A binder for this peptidylprolyl isomerase from Basidiomycota must cover a chemically mixed surface. Aromatic rings on strands and a short helix lie among acidic and basic side chains, so nonpolar packing has to be achieved without stranding a charge or a backbone polar group.

The target sequence is: MAKPGNRVSMRYVGKLQNGSVFDSNTKGRPFSFRLGKGEVIKGWDEGVKGMQVGSERRLTCPPHLAYGKTKLPGIPANSTLIFDVKLLEIK

The starting design, a 93-residue helical minibinder, is: DEFKERFEEVQERLIERLKQLREVIKEPIFKAILTELIANAKKAKTAEEFMKIVEKLKEIVKKAKDEEKPIIPMYKVRVKNDAEELEEIEKNQ

Computed backbone of the complex, before any changes:
């Protein structure tokens, strides 16, 4: 299961509450990061902990666990973000 | 060829991520450095050149103020993932 400090590889689809997809990784090289080190939004660092390889979760990230007041391409300020994630690998 | 086309696709994605980061960074000196990194990424022909861009990006991440969220580190991680993919494509040609 995924623990802080692990390097993890993930698939994901990120959506706004209205269903609009703003980012995804469903093919090609999986997305890799080190869990619990602030390399991703707080909602991910908290929500990926404890996942087993092959498992899927839906993470609902309110603004304080996502990007807060910052507007990004495809993501309005103060957005709640919904991620469907799949854990592929723990290193 | 297929490897060149894929390399260019990943290169374009990496460049787009640098442009997005430049949009959200407030400090003019880091915007200027990112403008130079974008130009370098457009000219780059080898995975090693993109890895040098990742190293410069790490310096910006350390120095930039990220008042609320890990926005700047997350773009660094995404660019690093792209550079690693370019390295894999290069090794498999």
């Amino acid at each position: 299961m995924a623990k802080p400090g692990n390097r993890v590889s993930m698939r994901y689809v990120g959506k706004l509450q209205n269903g609009s997809v703003f980012d995804s990784n469903t093919k090609g090289r999986p997305f890799s990061f080190r869990l619990g080190k602030g390399e991703v939004i707080k909602g991910w660092d908290e929500g990926v902990k404890g996942m087993q390889v092959g498992s899927e979760r839906r993470l609902t990230c309110p603004p304080h666990l996502a990007y807060g007041k910052t507007k990004l391409p495809g993501i309005p300020a103060n957005s709640t973000l919904i991620f469907d994630v799949k854990l592929l690998e723990i290193k | 060829d297929e490897f060149k086309e894929r390399f260019e696709e990943v290169q374009e994605r990496l460049i787009e991520r640098l442009k997005q980061l430049r949009e959200v960074i407030k400090e003019p000196i880091f915007k200027a450095i990112l403008t130079e990194l974008i130009a370098n990424a457009k000219k780059a022909k080898t995975a090693e050149e993109f890895m040098k861009i990742v190293e410069k990006l790490k310096e910006i991440v350390k120095k930039a103020k990220d008042e609320e969220k890990p926005i700047i580190p997350m773009y660094k991680v995404r660019v690093k993932n792209d550079a690693e993919e370019l390295e894999e494509i290069e090794k498999n040609q």

All structures and changes in binding described here are computational predictions, unconfirmed by measurement. Each round makes one replacement in the template, the best binder so far.

## Round 1: V77I

The binder's Val77, in helix 4, rests against target Phe31 and Glu39. Isoleucine is predicted to lower affinity relative to the template. The variant has no reliable modelled pose, but one possibility is that a larger side chain, still rigidly branched near the backbone, fits poorly here.

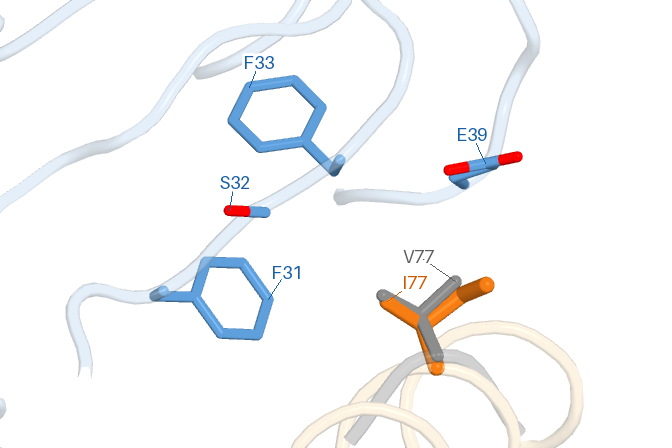
V77I beside target Phe31 and Glu39, with the old side chain gray, the new one orange and target residues blue. Here and below, any dashes link polar atoms that lie close in one sampled model; only those that persist from model to model count as bonds in the text.

## Round 2: R78K

Binder Arg78 forms a salt bridge with target Asp23 and leans on Phe31. One would expect the lysine variant to bind more tightly, and it becomes the template. Lys78 keeps the bridge but leaves Phe31, while binder Lys76 gains a salt bridge with target Glu39. The slimmer cation may let the helix settle more favorably.

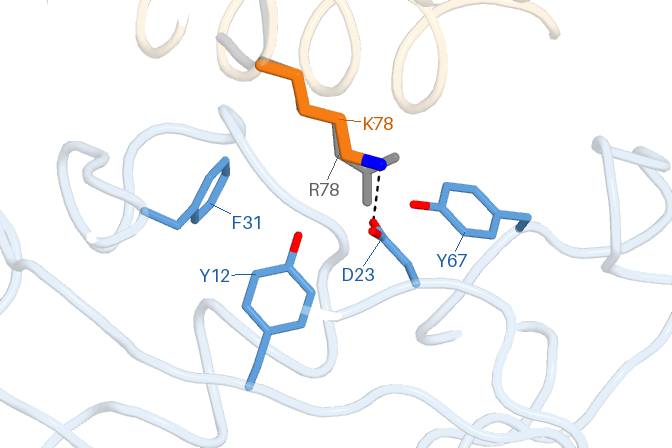
R78K with target Tyr12, Asp23, Phe31 and Tyr67.

## Round 3: N81R

Binder Asn81 lies against target Phe31 and Ser32, hydrogen-bonding to the Ser32 backbone. The arginine variant is predicted to bind far less tightly than the template. No dependable pose emerges. A long cation probably cannot reproduce the short amide's fit against the strand.

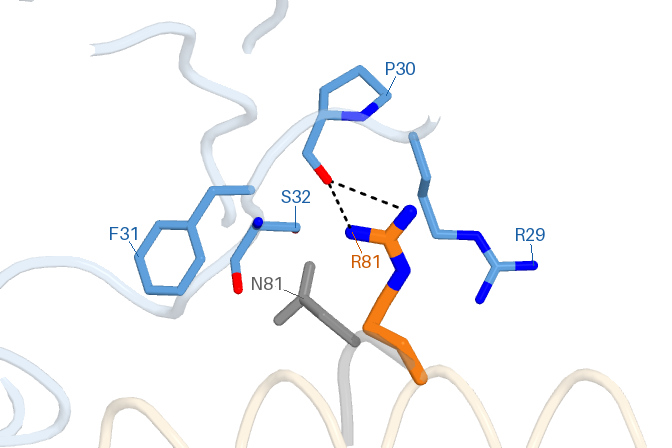
N81R with target Arg29, Pro30, Phe31 and Ser32.

## Round 4: E84V

Binder Glu84 pairs its charge with target Arg29. Valine greatly harms predicted binding and is set aside. The complex cannot be modelled with confidence, but valine cannot form a salt bridge, which suggests that this ion pair matters.

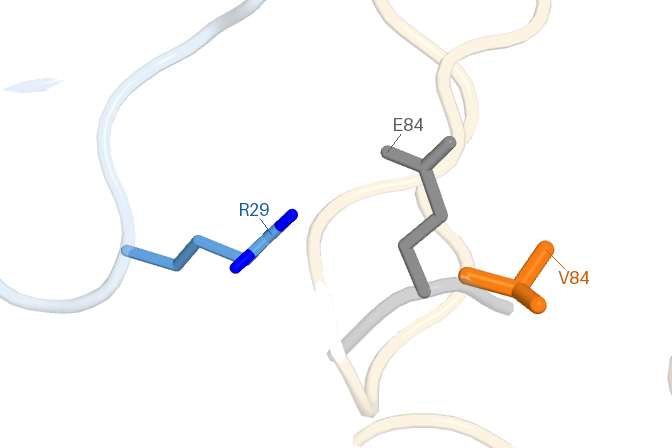
E84V overlaid on the template's pose, beside target Arg29.

## Round 5: N81K

Lysine now replaces binder Asn81, the hydrogen-bond partner of the target's Ser32 backbone. Computed affinity falls far below the template's. Again the pose is uncertain. Like arginine, lysine lacks the compact amide and would bring positive charge near target Arg29.

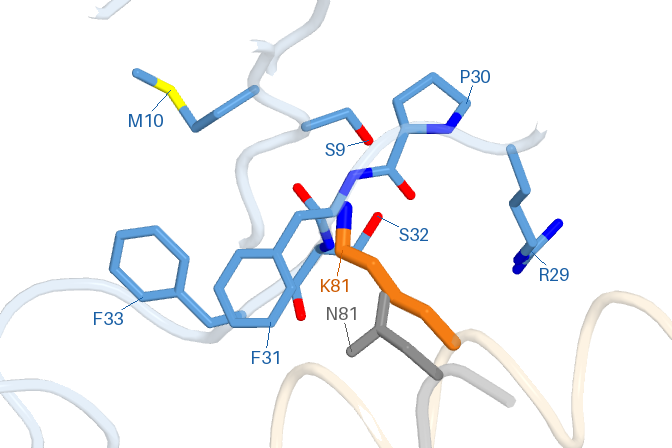
N81K overlaid on the template's pose, near target Arg29, Phe31, Ser32 and Phe33.

## Round 6: P73A

Binder Pro73 sits within helix 4 and touches target Glu39. The alanine variant is expected to bind much more tightly and becomes the template. Ala73 retains the Glu39 contact, and binder Val77 now reaches target Phe33. Alanine restores the backbone NH that proline lacks, so a more regular helix is a plausible cause.

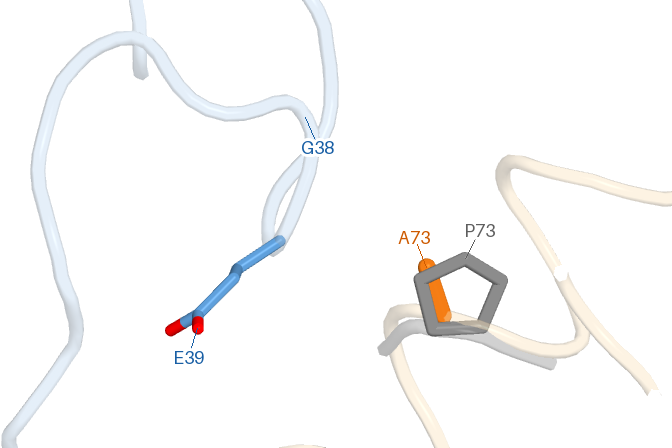
P73A beside target Gly38 and Glu39.

## Round 7: K76V

Binder Lys76 makes a salt bridge with target Glu39. With valine here, the binder is predicted to hold the target less tightly, so lysine stays. Val76 finds no stable partner. Binder Asn81 gains a hydrogen bond to target Arg29, apparently too little to repay the lost ion pair.

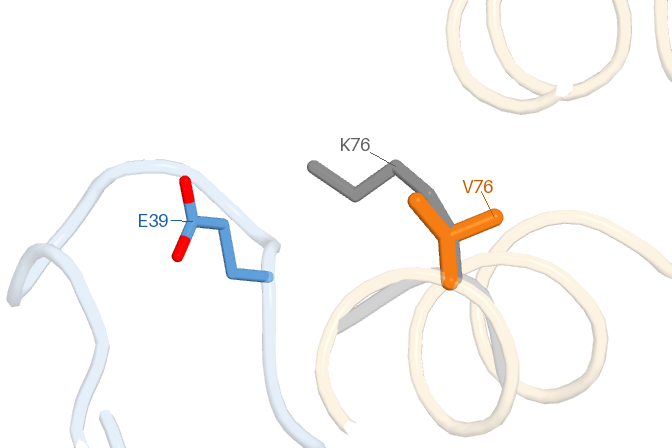
K76V beside target Glu39.

## Round 8: N81T

In the current template, binder Asn81 contacts target Phe31 and bonds to the Ser32 backbone. Threonine does severe damage to predicted binding. Thr81 touches Arg29 instead, while binder Glu84 loses a salt bridge with target Arg7 and binder Glu85 leaves Arg29. Being small and polar seems insufficient without the amide's reach and geometry.

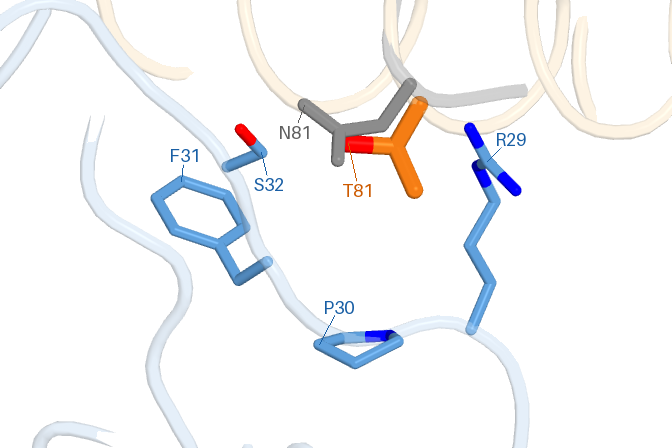
N81T with target Arg29, Pro30, Phe31 and Ser32.

## Round 9: E85R

Binder Glu85 lies against target Arg29. Arginine sharply reduces predicted affinity, and the template stands. Arg85 touches the same residue, so contact alone does not explain the loss. The likely cause is electrostatic, since a cation replaces an anion beside a target cation.

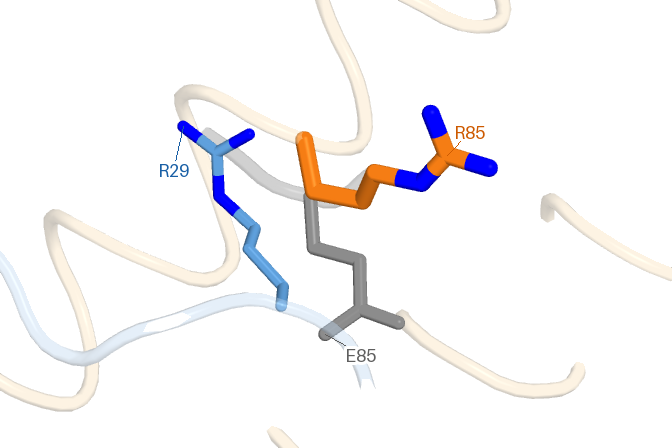
E85R beside target Arg29.

## Round 10: I71A

Binder Ile71 meets target loop residues Thr70 and Leu72. One would expect the alanine variant to bind more tightly, and it is carried forward. Ala71 contacts target Tyr67 and Leu72. Binder Pro70 also meets Tyr67, and binder Glu67 gains a backbone hydrogen bond with target Thr70, although binder Asn81 leaves Phe31. Removing bulk probably lets this end of the helix approach the loop.

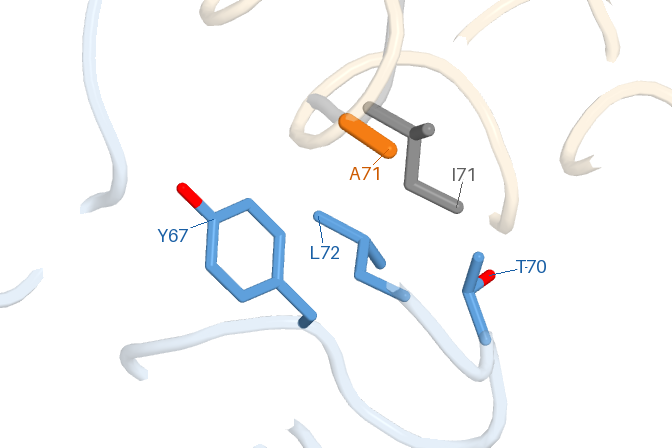
I71A with target Tyr67, Thr70 and Leu72.

## Round 11: N81E

Binder Asn81 still holds its hydrogen bond to the target's Ser32 backbone. The glutamate variant is computed to bind far less tightly than the template. Glu81 forms salt bridges with target Arg7 and Arg29 and touches Ser32, but the backbone bond is gone. Even complementary charge appears unable to substitute for it.

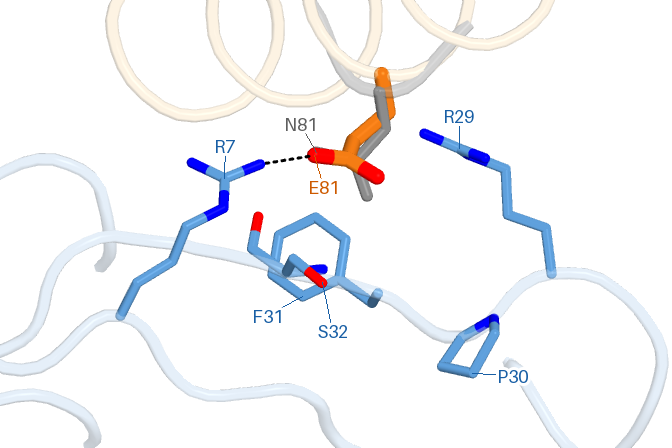
N81E with target Arg7, Arg29, Phe31 and Ser32.

## Round 12: K80E

Binder Lys80 sits near a like charge, target Arg7. Glutamate leaves predicted binding essentially unchanged and is not adopted. Glu80 lies near target Glu39, and binder Lys78 gains contact with target Phe31. The reversal seems to exchange one repulsion for another.

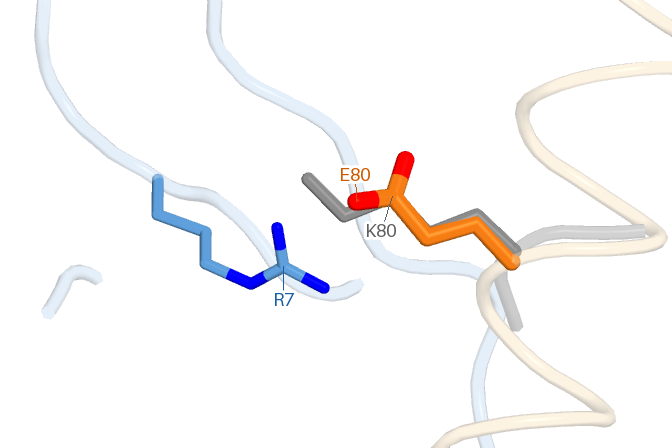
K80E beside target Arg7.

## Round 13: V77M

Binder Val77 currently contacts target Phe31 and Glu39. Methionine roughly retains the template's predicted affinity, so valine stays. Met77 adds Phe33, binder Met74 reaches target Ile41, and binder Asn81 gains contacts with target Arg29 and Phe31. However, binder Ala73 and Lys76 lose target Glu39, and binder Pro70 loses target Tyr67. Flexible methionine may adapt where isoleucine cannot, with gains and losses cancelling.

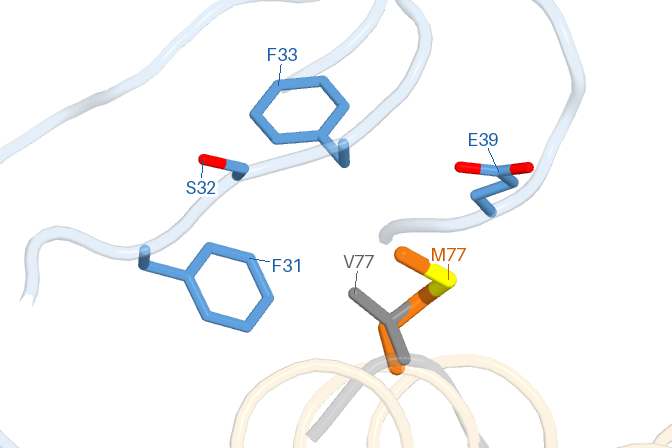
V77M with target Phe31, Phe33 and Glu39.

## Round 14: E68Q

Binder Glu68 only grazes target Thr70. The glutamine variant should bind about as tightly, according to the prediction, and the template is kept. Gln68 is equally peripheral, suggesting that the charge contributes little.

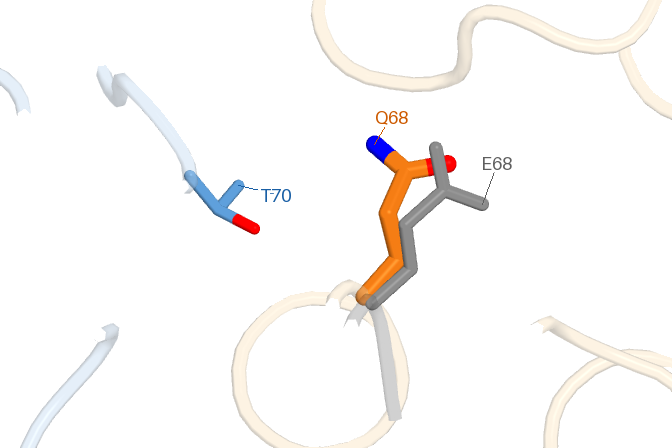
E68Q beside target Thr70.

## Round 15: E68V

Valine next replaces binder Glu68, at the fringe of target Thr70. This variant is modelled as binding about as well as the template and is not retained. Val68 scarcely reaches Thr70, which may explain the indifference. Binder Asn81 gains a backbone hydrogen bond with target Arg29 and contact with Phe31, without evident benefit.

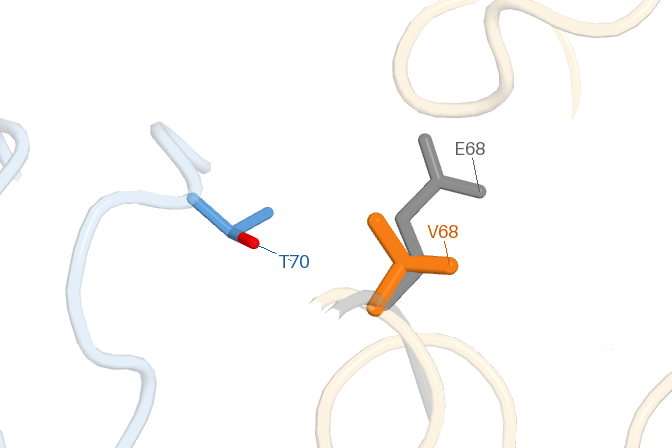
E68V beside target Thr70.

## Round 16: Y75R

Binder Tyr75 brushes target Leu72 and Pro73. Arginine weakens predicted binding, so tyrosine remains. Arg75 makes the same marginal contacts, while binder Val24 gains target Pro73 and binder Lys78 gains target Phe31. These contacts do not explain the loss; the ring may help support the binder's own fold.

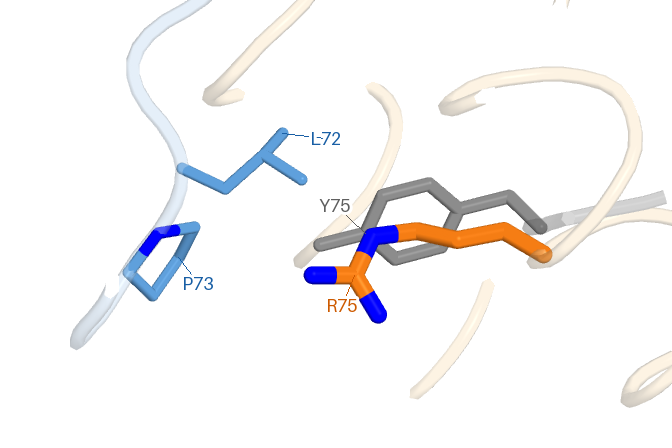
Y75R beside target Leu72 and Pro73.

## Round 17: E68I

Isoleucine takes the place of binder Glu68, which hardly meets target Thr70. Computed affinity stays near that of the template, which is kept. Ile68 does pack against Thr70, but a contact at the rim probably buries too little surface to matter.

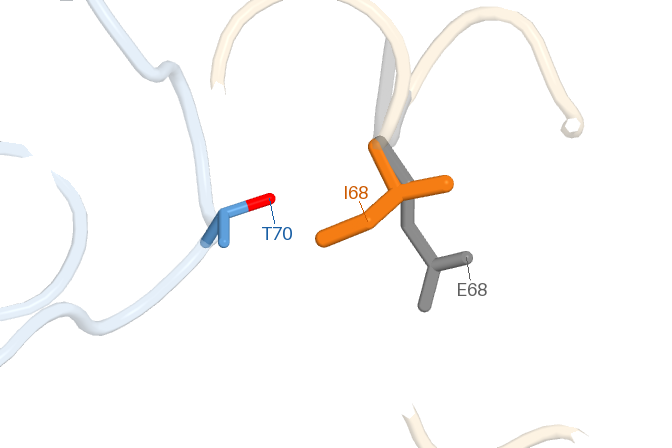
E68I beside target Thr70.

## Round 18: M74I

Binder Met74 rests on target Tyr67. The isoleucine variant is expected to bind just about as tightly, and methionine stays. Ile74 keeps Tyr67 and adds Phe31, suggesting that either nonpolar side chain suits these rings.

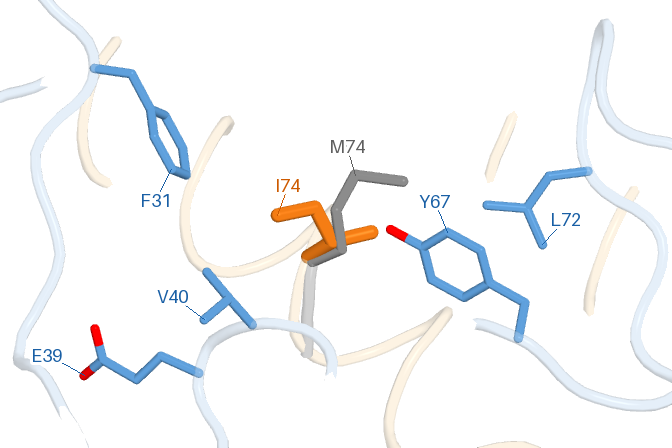
M74I with target Phe31, Val40, Tyr67 and Leu72.

## The resulting design

The best design is I71A/P73A/R78K, with a confidently modelled interface and a predicted affinity far above that of the starting binder.

Its sequence is: DEFKERFEEVQERLIERLKQLREVIKEPIFKAILTELIANAKKAKTAEEFMKIVEKLKEIVKKAKDEEKPAIAMYKVKVKNDAEELEEIEKNQ

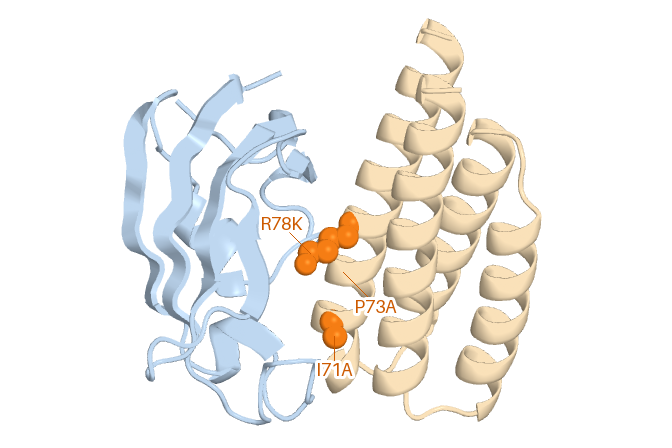
The final complex, with the target pale blue, the binder pale orange and the side chains that differ from the start as orange spheres.

## What the target wants

The predictions favor an interface carried by binder helix 4, with Val24 of helix 1 adding contact with target Leu72. At one end, they favor alanine at binder position 71, close to target Tyr67 and Leu72, and alanine over proline at 73. In the middle, nonpolar side chains cover target Tyr67 and Phe31: methionine or isoleucine at binder position 74, and valine or methionine at 77. Binder Lys76 and Lys78 complement target Glu39 and Asp23.

At the other end, the predictions strongly favor binder Asn81, bonded to the target's Ser32 backbone, and acidic residues at 84 and 85. Binder Glu84 pairs with target Arg7 and Arg29, while Glu85 and the untested Glu88 also meet Arg29. Binder positions 68 and 80 tolerate the replacements tried.

The predictions argue against replacing Asn81, removing the charge at 76 or 84, placing arginine at 75 or 85, and using isoleucine at 77. Added contacts alone do not reliably raise predicted affinity against this target.